The binding site on TusD, a subunit of a sulfurtransferase complex, here from an unclassified gammaproteobacterium, poses a mixed chemical problem. Nonpolar side chains on a helix and neighbouring strands lie beside polar groups and exposed backbone. A binder has to cover the greasy surface without burying polar atoms that lack a partner.

Target sequence: MGLFLYSCAVERSTRNKKISVKFSLVVSTSPASSQSAMTAYQFARAAVSQGHEIYRVFFYGDGVLNANSLSISPQDEKNLPQAWHNFLANNEIDSVACVSSALVRGILSSQESKRHKMADMSLCASTQIAGLGQLVDAALQSDRLVSFG

Starting binder, a 72-residue minibinder: QREVERELLTLSQEAEAALEKIKDEEKFKELADRVYTAFMIVINHNSDSEDAIRLARKGYKKIRKRYKKKFQ

Folding the sequences together gives this model.
């Protein structure tokens, strides 16, 4: 347990009364297998609607499946990857899928597909493939780093 | 596996460089806590790797040592 592990849980559990807080989110769960990916999406929408800023959404582990442009949902269910894409694009929110998580799960940009001699790409246009350097940047640039997993 | 270890070293190096610049004790603590969260995310997704856990702990230990050196 770290000396400075104080603020993350407190920030999640209370309404923020400041004019603006800059968040970054880490989403580590699949849209298909866990409610926490939907919870993260709802948090992001609420934060923006309340005047807060989202600096970056970082998809890690199974969370990279939220950035799959080829996801198909049952007719009467929300297509969460499409919802993420629309939300991120409409609000011009920076979005990253971790490269090591994405490659092993078949989530490829056109550049990564070409690099690995694959025929197809699957990454949502709102999201880029990058490494943990972008998670470090999010931690450094944000007021809060919130993990959903 | 080796990609994760390389990424942890990068995370540690960038975090240390950023923390070096911080003069204010409270801002140091806030940034250190966010960096710790990032380490924990990586560890939780790589819990089978003793090397990854060791590297993450080593990185955080350096941060604590720097805190004590700067602020006692």
């Amino acid at each position: 347990m770290g000396l400075f592990l104080y603020s993350c849980a407190v920030e999640r559990s209370t309404r923020n009364k400041k004019i603006s807080v800059k968040f970054s989110l880490v989403v580590s769960t699949s849209p298909a297998s866990s409610q926490s990916a939907m919870t993260a999406y709802q948090f992001a929408r609420a934060a923006v609607s309340q005047g807060h800023e989202i600096y970056r959404v970082f998809f890690y582990g199974d969370g990279v499946l939220n950035a799959n442009s080829l996801s198909i949902s049952p007719q009467d269910e929300k297509n969460l990857p499409q919802a993420w894409h629309n939300f991120l694009a409409n609000n011009e929110i920076d979005s990253v899928a971790c490269v090591s998580s994405a490659l092993v799960r078949g989530i490829l940009s056109s550049q990564e597909s070409k690099r690995h001699k694959m025929a197809d790409m699957s990454l949502c246009a709102s999201t880029q493939i990058a490494g943990l350097g972008q998670l470090v940047d999010a931690a450094l640039q944000s007021d809060r780093l919130v993990s959903f997993g | 596996q080796r990609e994760v270890e390389r990424e942890l070293l990068t995370l540690s190096q960038e975090a240390e460089a950023a923390l070096e610049k911080i003069k204010d004790e409270e801002k140091f603590k806030e940034l250190a806590d966010r960096v710790y969260t990032a380490f924990m995310i990586v560890i939780n997704h790589n819990s089978d790797s003793e090397d990854a856990i060791r590297l993450a702990r080593k990185g955080y230990k350096k941060i604590r040592k720097r805190y004590k050196k700067k602020f006692q």

The binder presents two helices to the site. All structures, and all gains, losses and ties in binding, are computational estimates rather than measurements. Each step modifies the incumbent, the best design so far, and its substitutions carry forward only if the variant becomes the new incumbent.

## Step 1: T10E

Binder T10, in the first helix, makes no lasting contact with the target. Under T10E, predicted binding is essentially unaffected. The glutamate finds no partner either, which probably explains why its charge matters little.

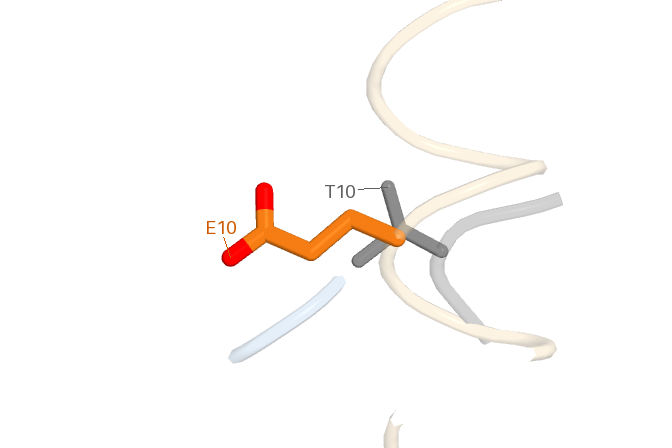
T10E, with no target residue near enough to draw; close-ups show old side chains in gray, new ones in orange and target residues in blue. Here and below, any dashes link polar atoms that lie close in one sampled model; the text counts only contacts that most of the models share.

## Step 2: R34Y

Binder R34, in the second helix, hydrogen bonds to the backbone of target A139, S142 and D143 and lies against R144. In the model, R34Y renders the binder less sticky toward the target. The variant has no reliable placement, so its contacts are unknown. A rigid ring with one hydroxyl plausibly cannot satisfy this cluster of backbone groups.

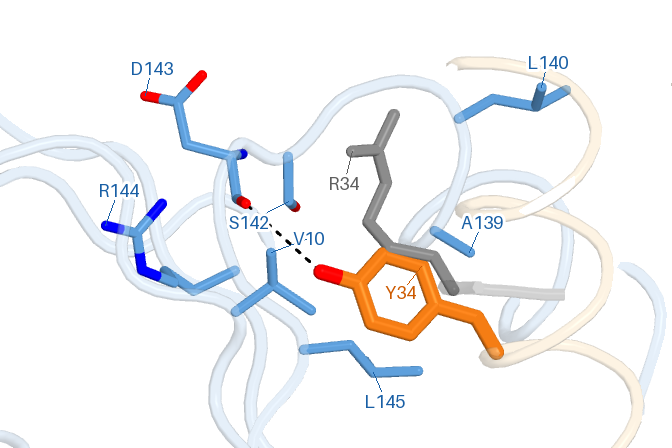
R34Y with target A139, S142, D143, R144 and L145.

## Step 3: E14L and Y36F

Binder E14 rests on target V136, and binder Y36 on target L5. According to the prediction, the pair makes the binder no better or worse at holding the target. L14 still meets V136, while F36 has no consistent contact. Together, these greasier side chains seem to cover nothing useful.

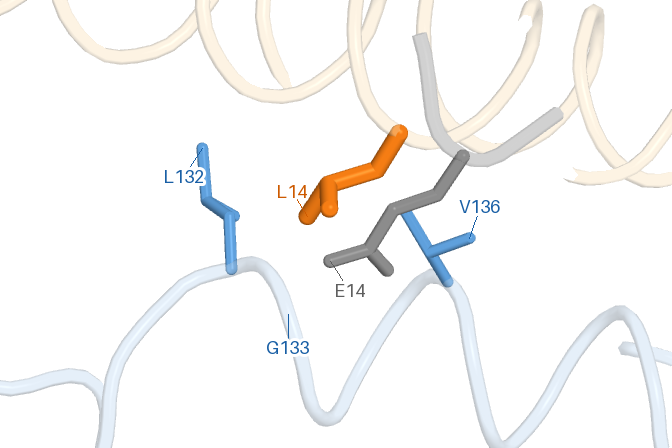
E14L with target L132, G133 and V136.

## Step 4: Y36N

This substitution removes the binder ring that touches target L5. Predicted binding after Y36N remains comparable. The asparagine does not engage the target, suggesting that the L5 contact is dispensable.

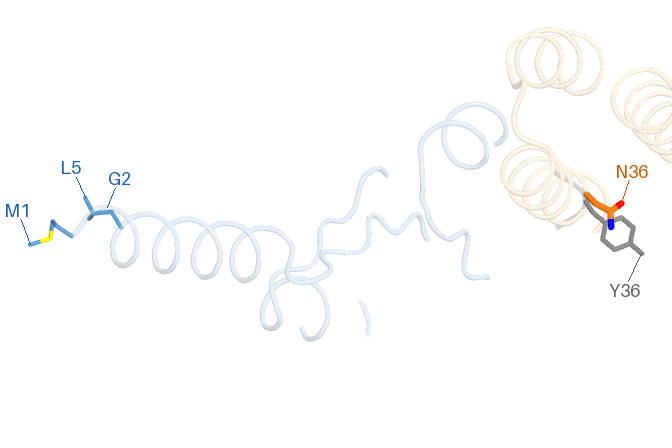
Y36N with target M1, G2 and L5.

## Step 5: K29R

Binder K29, in the second helix, has no regular partner on the target. Under K29R, computed binding is about the same. Arginine keeps the positive charge and likewise stays out of the interface.

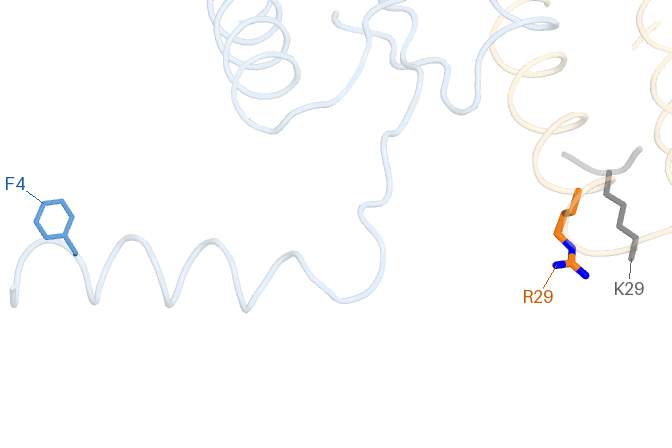
K29R with target F4.

## Step 6: H45V

Binder H45, late in the second helix, sits against target S28 and Y60. H45V is predicted to render the binder stickier, giving a new incumbent. Valine touches only Y60. A compact nonpolar group may suit that ring better than histidine, whose nitrogens are costly to remove from water.

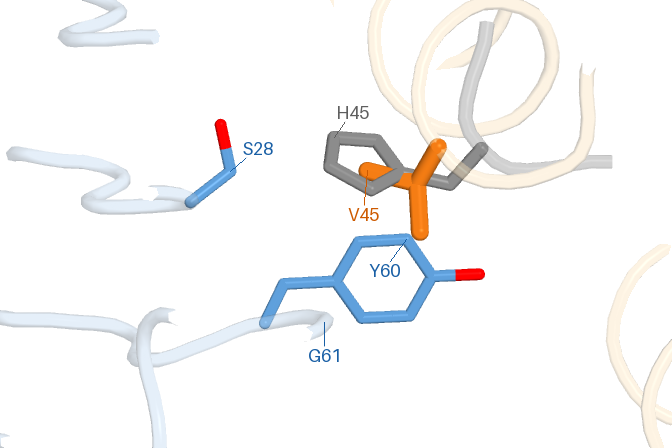
H45V with target S28, Y60 and G61.

## Step 7: L31F

Binder L31, in the second helix, contacts target L140. According to the prediction, L31F makes the binder better at holding the target, and it is kept. The ring spans target V136, A139 and L140, probably covering more of this nonpolar helix face. Elsewhere, binder E14 regains contact with V136, while binder A18 and V42 lose L140 and L132, respectively.

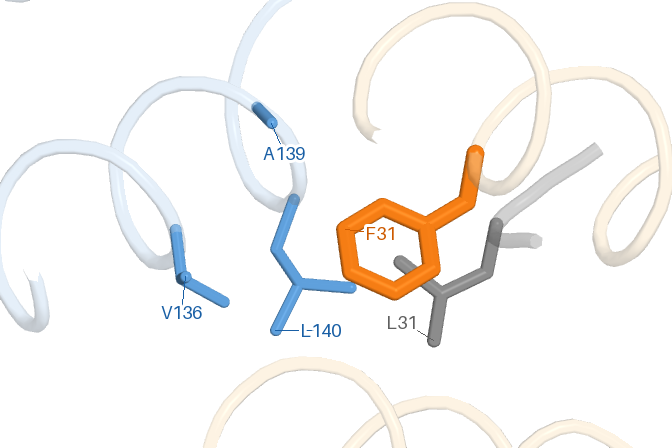
L31F with target V136, A139 and L140.

## Step 8: E7S and I22S

In the incumbent, binder E7 hydrogen bonds to target Y60 and S100 and lies against L132. Binder I22, in a loop, grazes target L140. Predicted binding after the two substitutions deteriorates sharply. The binder shifts, S7 retains only L132, and S22 loses touch with the target. Serine may be too short to make the glutamate's hydrogen bonds, but the effect of I22S cannot be separated out.

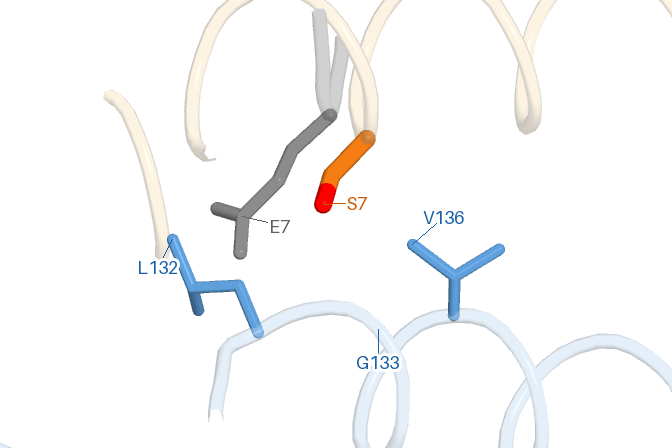
E7S with target L132, G133 and V136, the old binder superimposed on the new pose.

## Step 9: N46H

Binder N46 hydrogen bonds to target Y60. Under N46H, predicted binding is better, and the variant becomes the incumbent. Histidine preserves the hydrogen bond and also sets its ring against the tyrosine, a likely source of the gain.

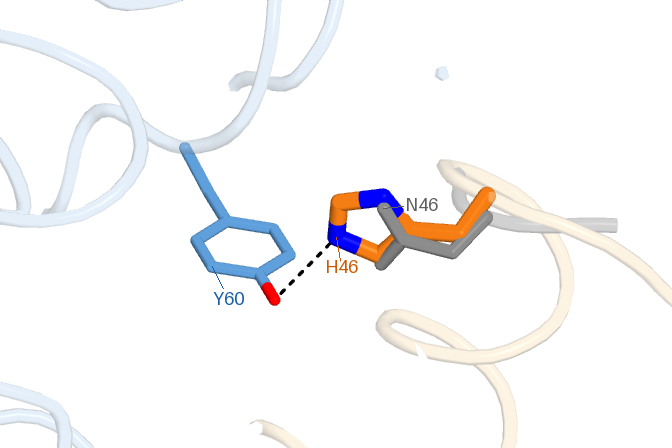
N46H with target Y60.

## Step 10: L11I and R34N

Binder L11 now only brushes target L132 and V136. Binder R34 still bonds to the backbone of target A139, S142 and D143. In the model, L11I with R34N renders the binder stickier, and both carry forward.

I11 settles against L132 and V136, and N34 hydrogen bonds to the backbone of A139, S142 and L145. An amide can both donate and accept hydrogen bonds, which suits exposed backbone. Binder K27 also gains a bond to the backbone of target L140, although binder E30 approaches the similarly charged target D143. Either substitution, or both, could account for the gain.

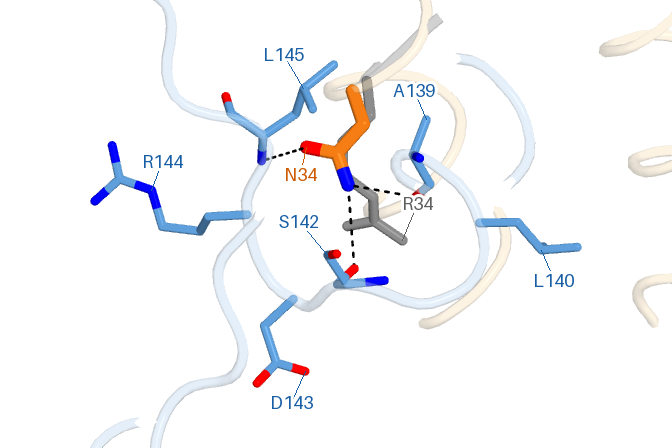
R34N with target A139, L140, S142, D143, R144 and L145.

## Step 11: I41V

Binder I41 lies on the target's strands, touching V26, Y60 and S147. According to the prediction, I41V leaves the binder no better or worse at holding the target. Valine keeps V26 and Y60, which apparently suffices, despite losing S147 and, elsewhere, a hydrogen bond from binder E3 to target S100.

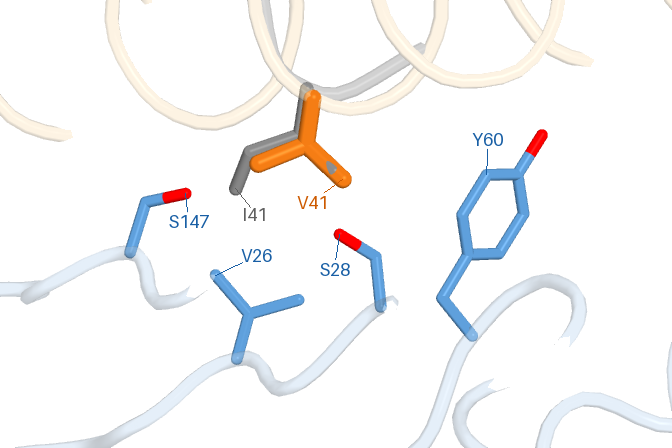
I41V with target V26, S28, Y60 and S147.

## Step 12: A18L and T37E

Binder A18 touches target L140, and binder T37 touches target L145. Computed binding after these substitutions remains comparable. Both new side chains keep those partners, while binder N34 loses contact with target R144. The positions may have room for extra bulk without profiting from it.

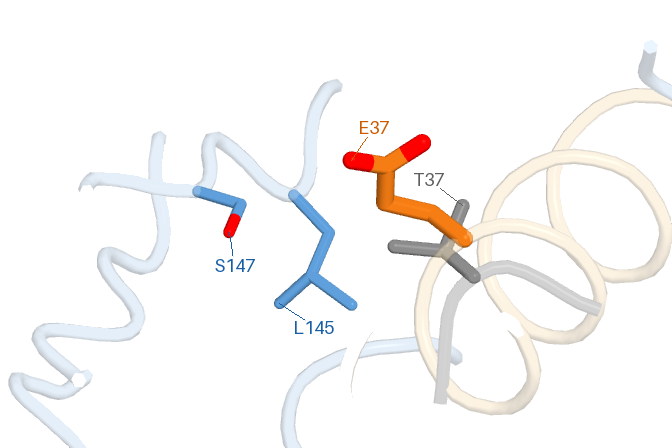
T37E with target L145 and S147.

## Step 13: A18L and I41V

Here binder A18, beside target L140, changes together with binder I41, which covers target V26, Y60 and S147. Under this pair, predicted binding is little changed. L18 keeps L140, and V41 again gives up S147. Binder D33 and Y36 pick up target F4 and M1, and binder E14 loses target G133, with no apparent net effect.

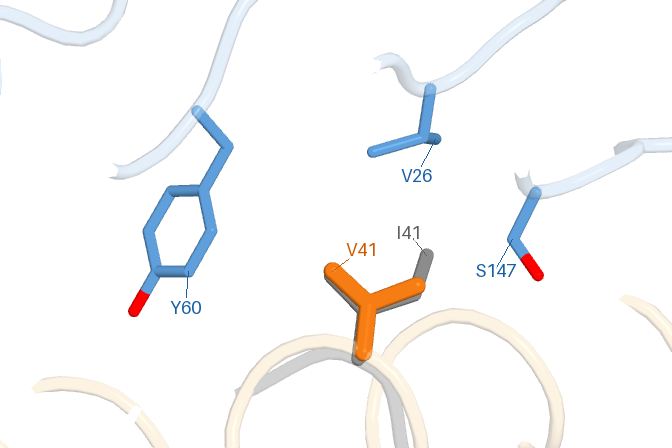
I41V with target V26, Y60 and S147.

## Step 14: E30D

Binder E30 sits against target D143, pairing two negative charges. E30D is predicted to render the binder no more or less sticky. Aspartate instead forms a salt bridge with target R15. That exchange looks favorable, so the contacts alone do not explain the tie, and E30 stays.

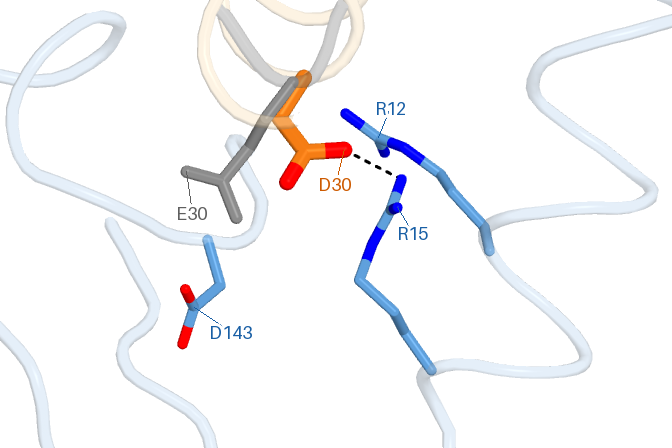
E30D with target R12, R15 and D143, the old binder superimposed on the new pose.

## Step 15: F31L

This substitution returns binder F31, which covers target V136, A139 and L140, to leucine. According to the prediction, F31L makes the binder far worse at holding the target. Leucine reaches only L140, and binder E3, E7 and E14 lose contacts with target S100, Y60 and G133, respectively. The ring may therefore help seat the first helix as well as cover its own patch.

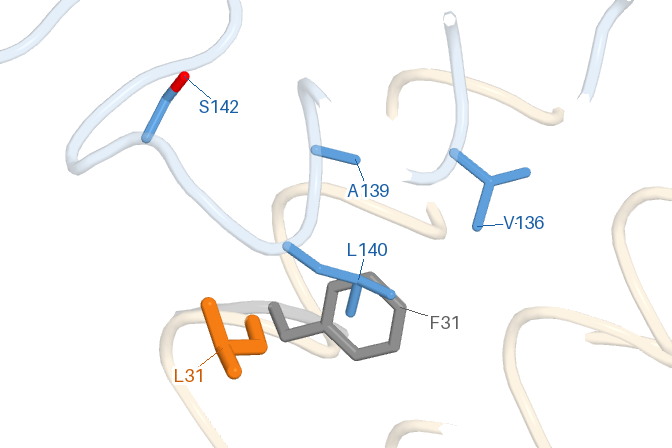
F31L with target V136, A139, L140 and S142.

## Step 16: A15T

Binder A15, in the first helix, just reaches target V136. Predicted binding after A15T remains comparable. Threonine makes the same marginal contact, probably too faint to matter.

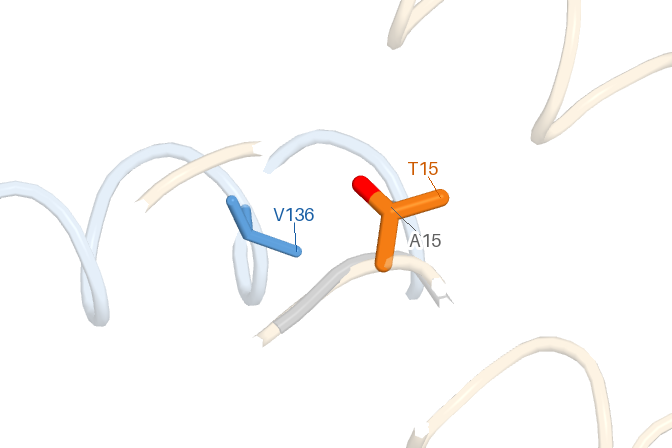
A15T with target V136, the old binder superimposed on the new pose.

## Step 17: I11M

Binder I11 nestles against target L132 and V136. Under I11M, predicted binding is much worse. Methionine meets the same residues, and binder K27 loses its packing against target L140, which hardly explains so large a drop. Perhaps a long, flexible side chain fits here less snugly than a branched one.

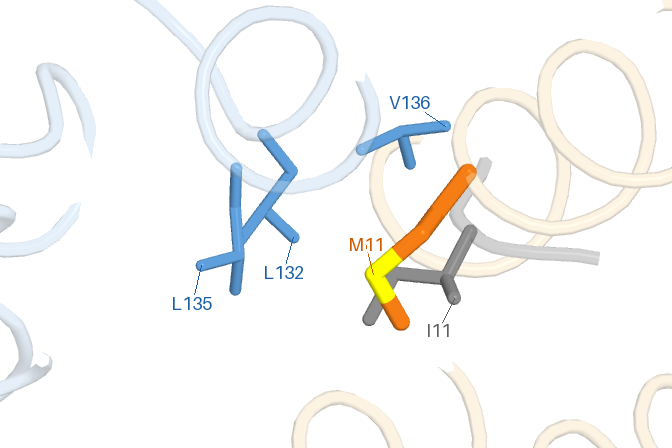
I11M with target L132, L135 and V136.

## Step 18: D33R and T37E

Binder D33 has no persistent target contact, while binder T37 rests on target L145. In the model, this pair renders the binder about as sticky as before. R33 finds no partner and E37 only skims L145, suggesting that neither charge engages the target.

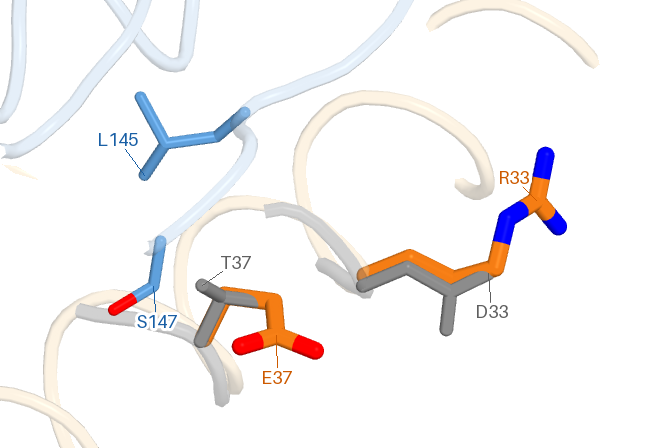
D33R and T37E with target L145 and S147.

## What the target asks of a binder

The best design overall is the incumbent from step 10, carrying L11I, L31F, R34N, H45V and N46H. Its predicted binding is far better than that of the start, and its interface is modelled with confidence.

Final sequence: QREVERELLTISQEAEAALEKIKDEEKFKEFADNVYTAFMIVINVHSDSEDAIRLARKGYKKIRKRYKKKFQ

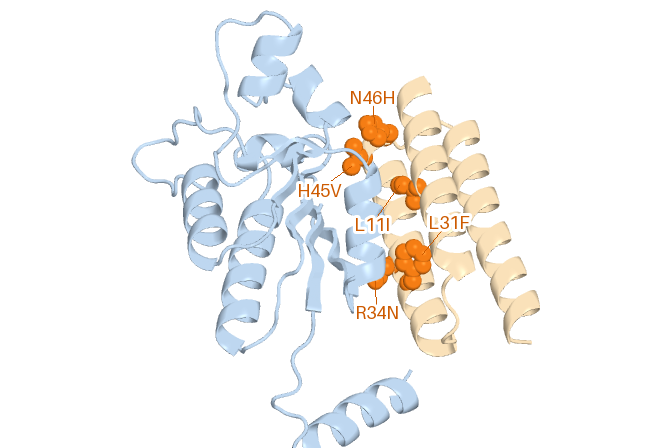
The final complex, with the target in pale blue, the binder in pale orange and the side chains that differ from the start as orange spheres.

The predictions favor well-fitted nonpolar cover for the target's helix: an aromatic ring at binder position 31 over V136, A139 and L140, and isoleucine at 11 against L132 and V136. Around target Y60, they favor valine at binder position 45, isoleucine or valine at 41, and a hydrogen-bonding histidine at 46.

The polar groups appear to need matching partners. Binder position 34 suits a side chain that bonds to the target backbone around A139 and S142, with asparagine favored only in combination with I11. Glutamate at binder position 7 reaches target Y60 and S100 and seems worth keeping.

The predictions argue against tyrosine at binder position 34, leucine at 31, methionine at 11, and serines at 7 and 22 together. The substitutions tried at 10, 14, 15, 18, 29, 30, 33, 36 and 37, some only in pairs, make little computed difference, so extra charge or bulk there seems to offer little.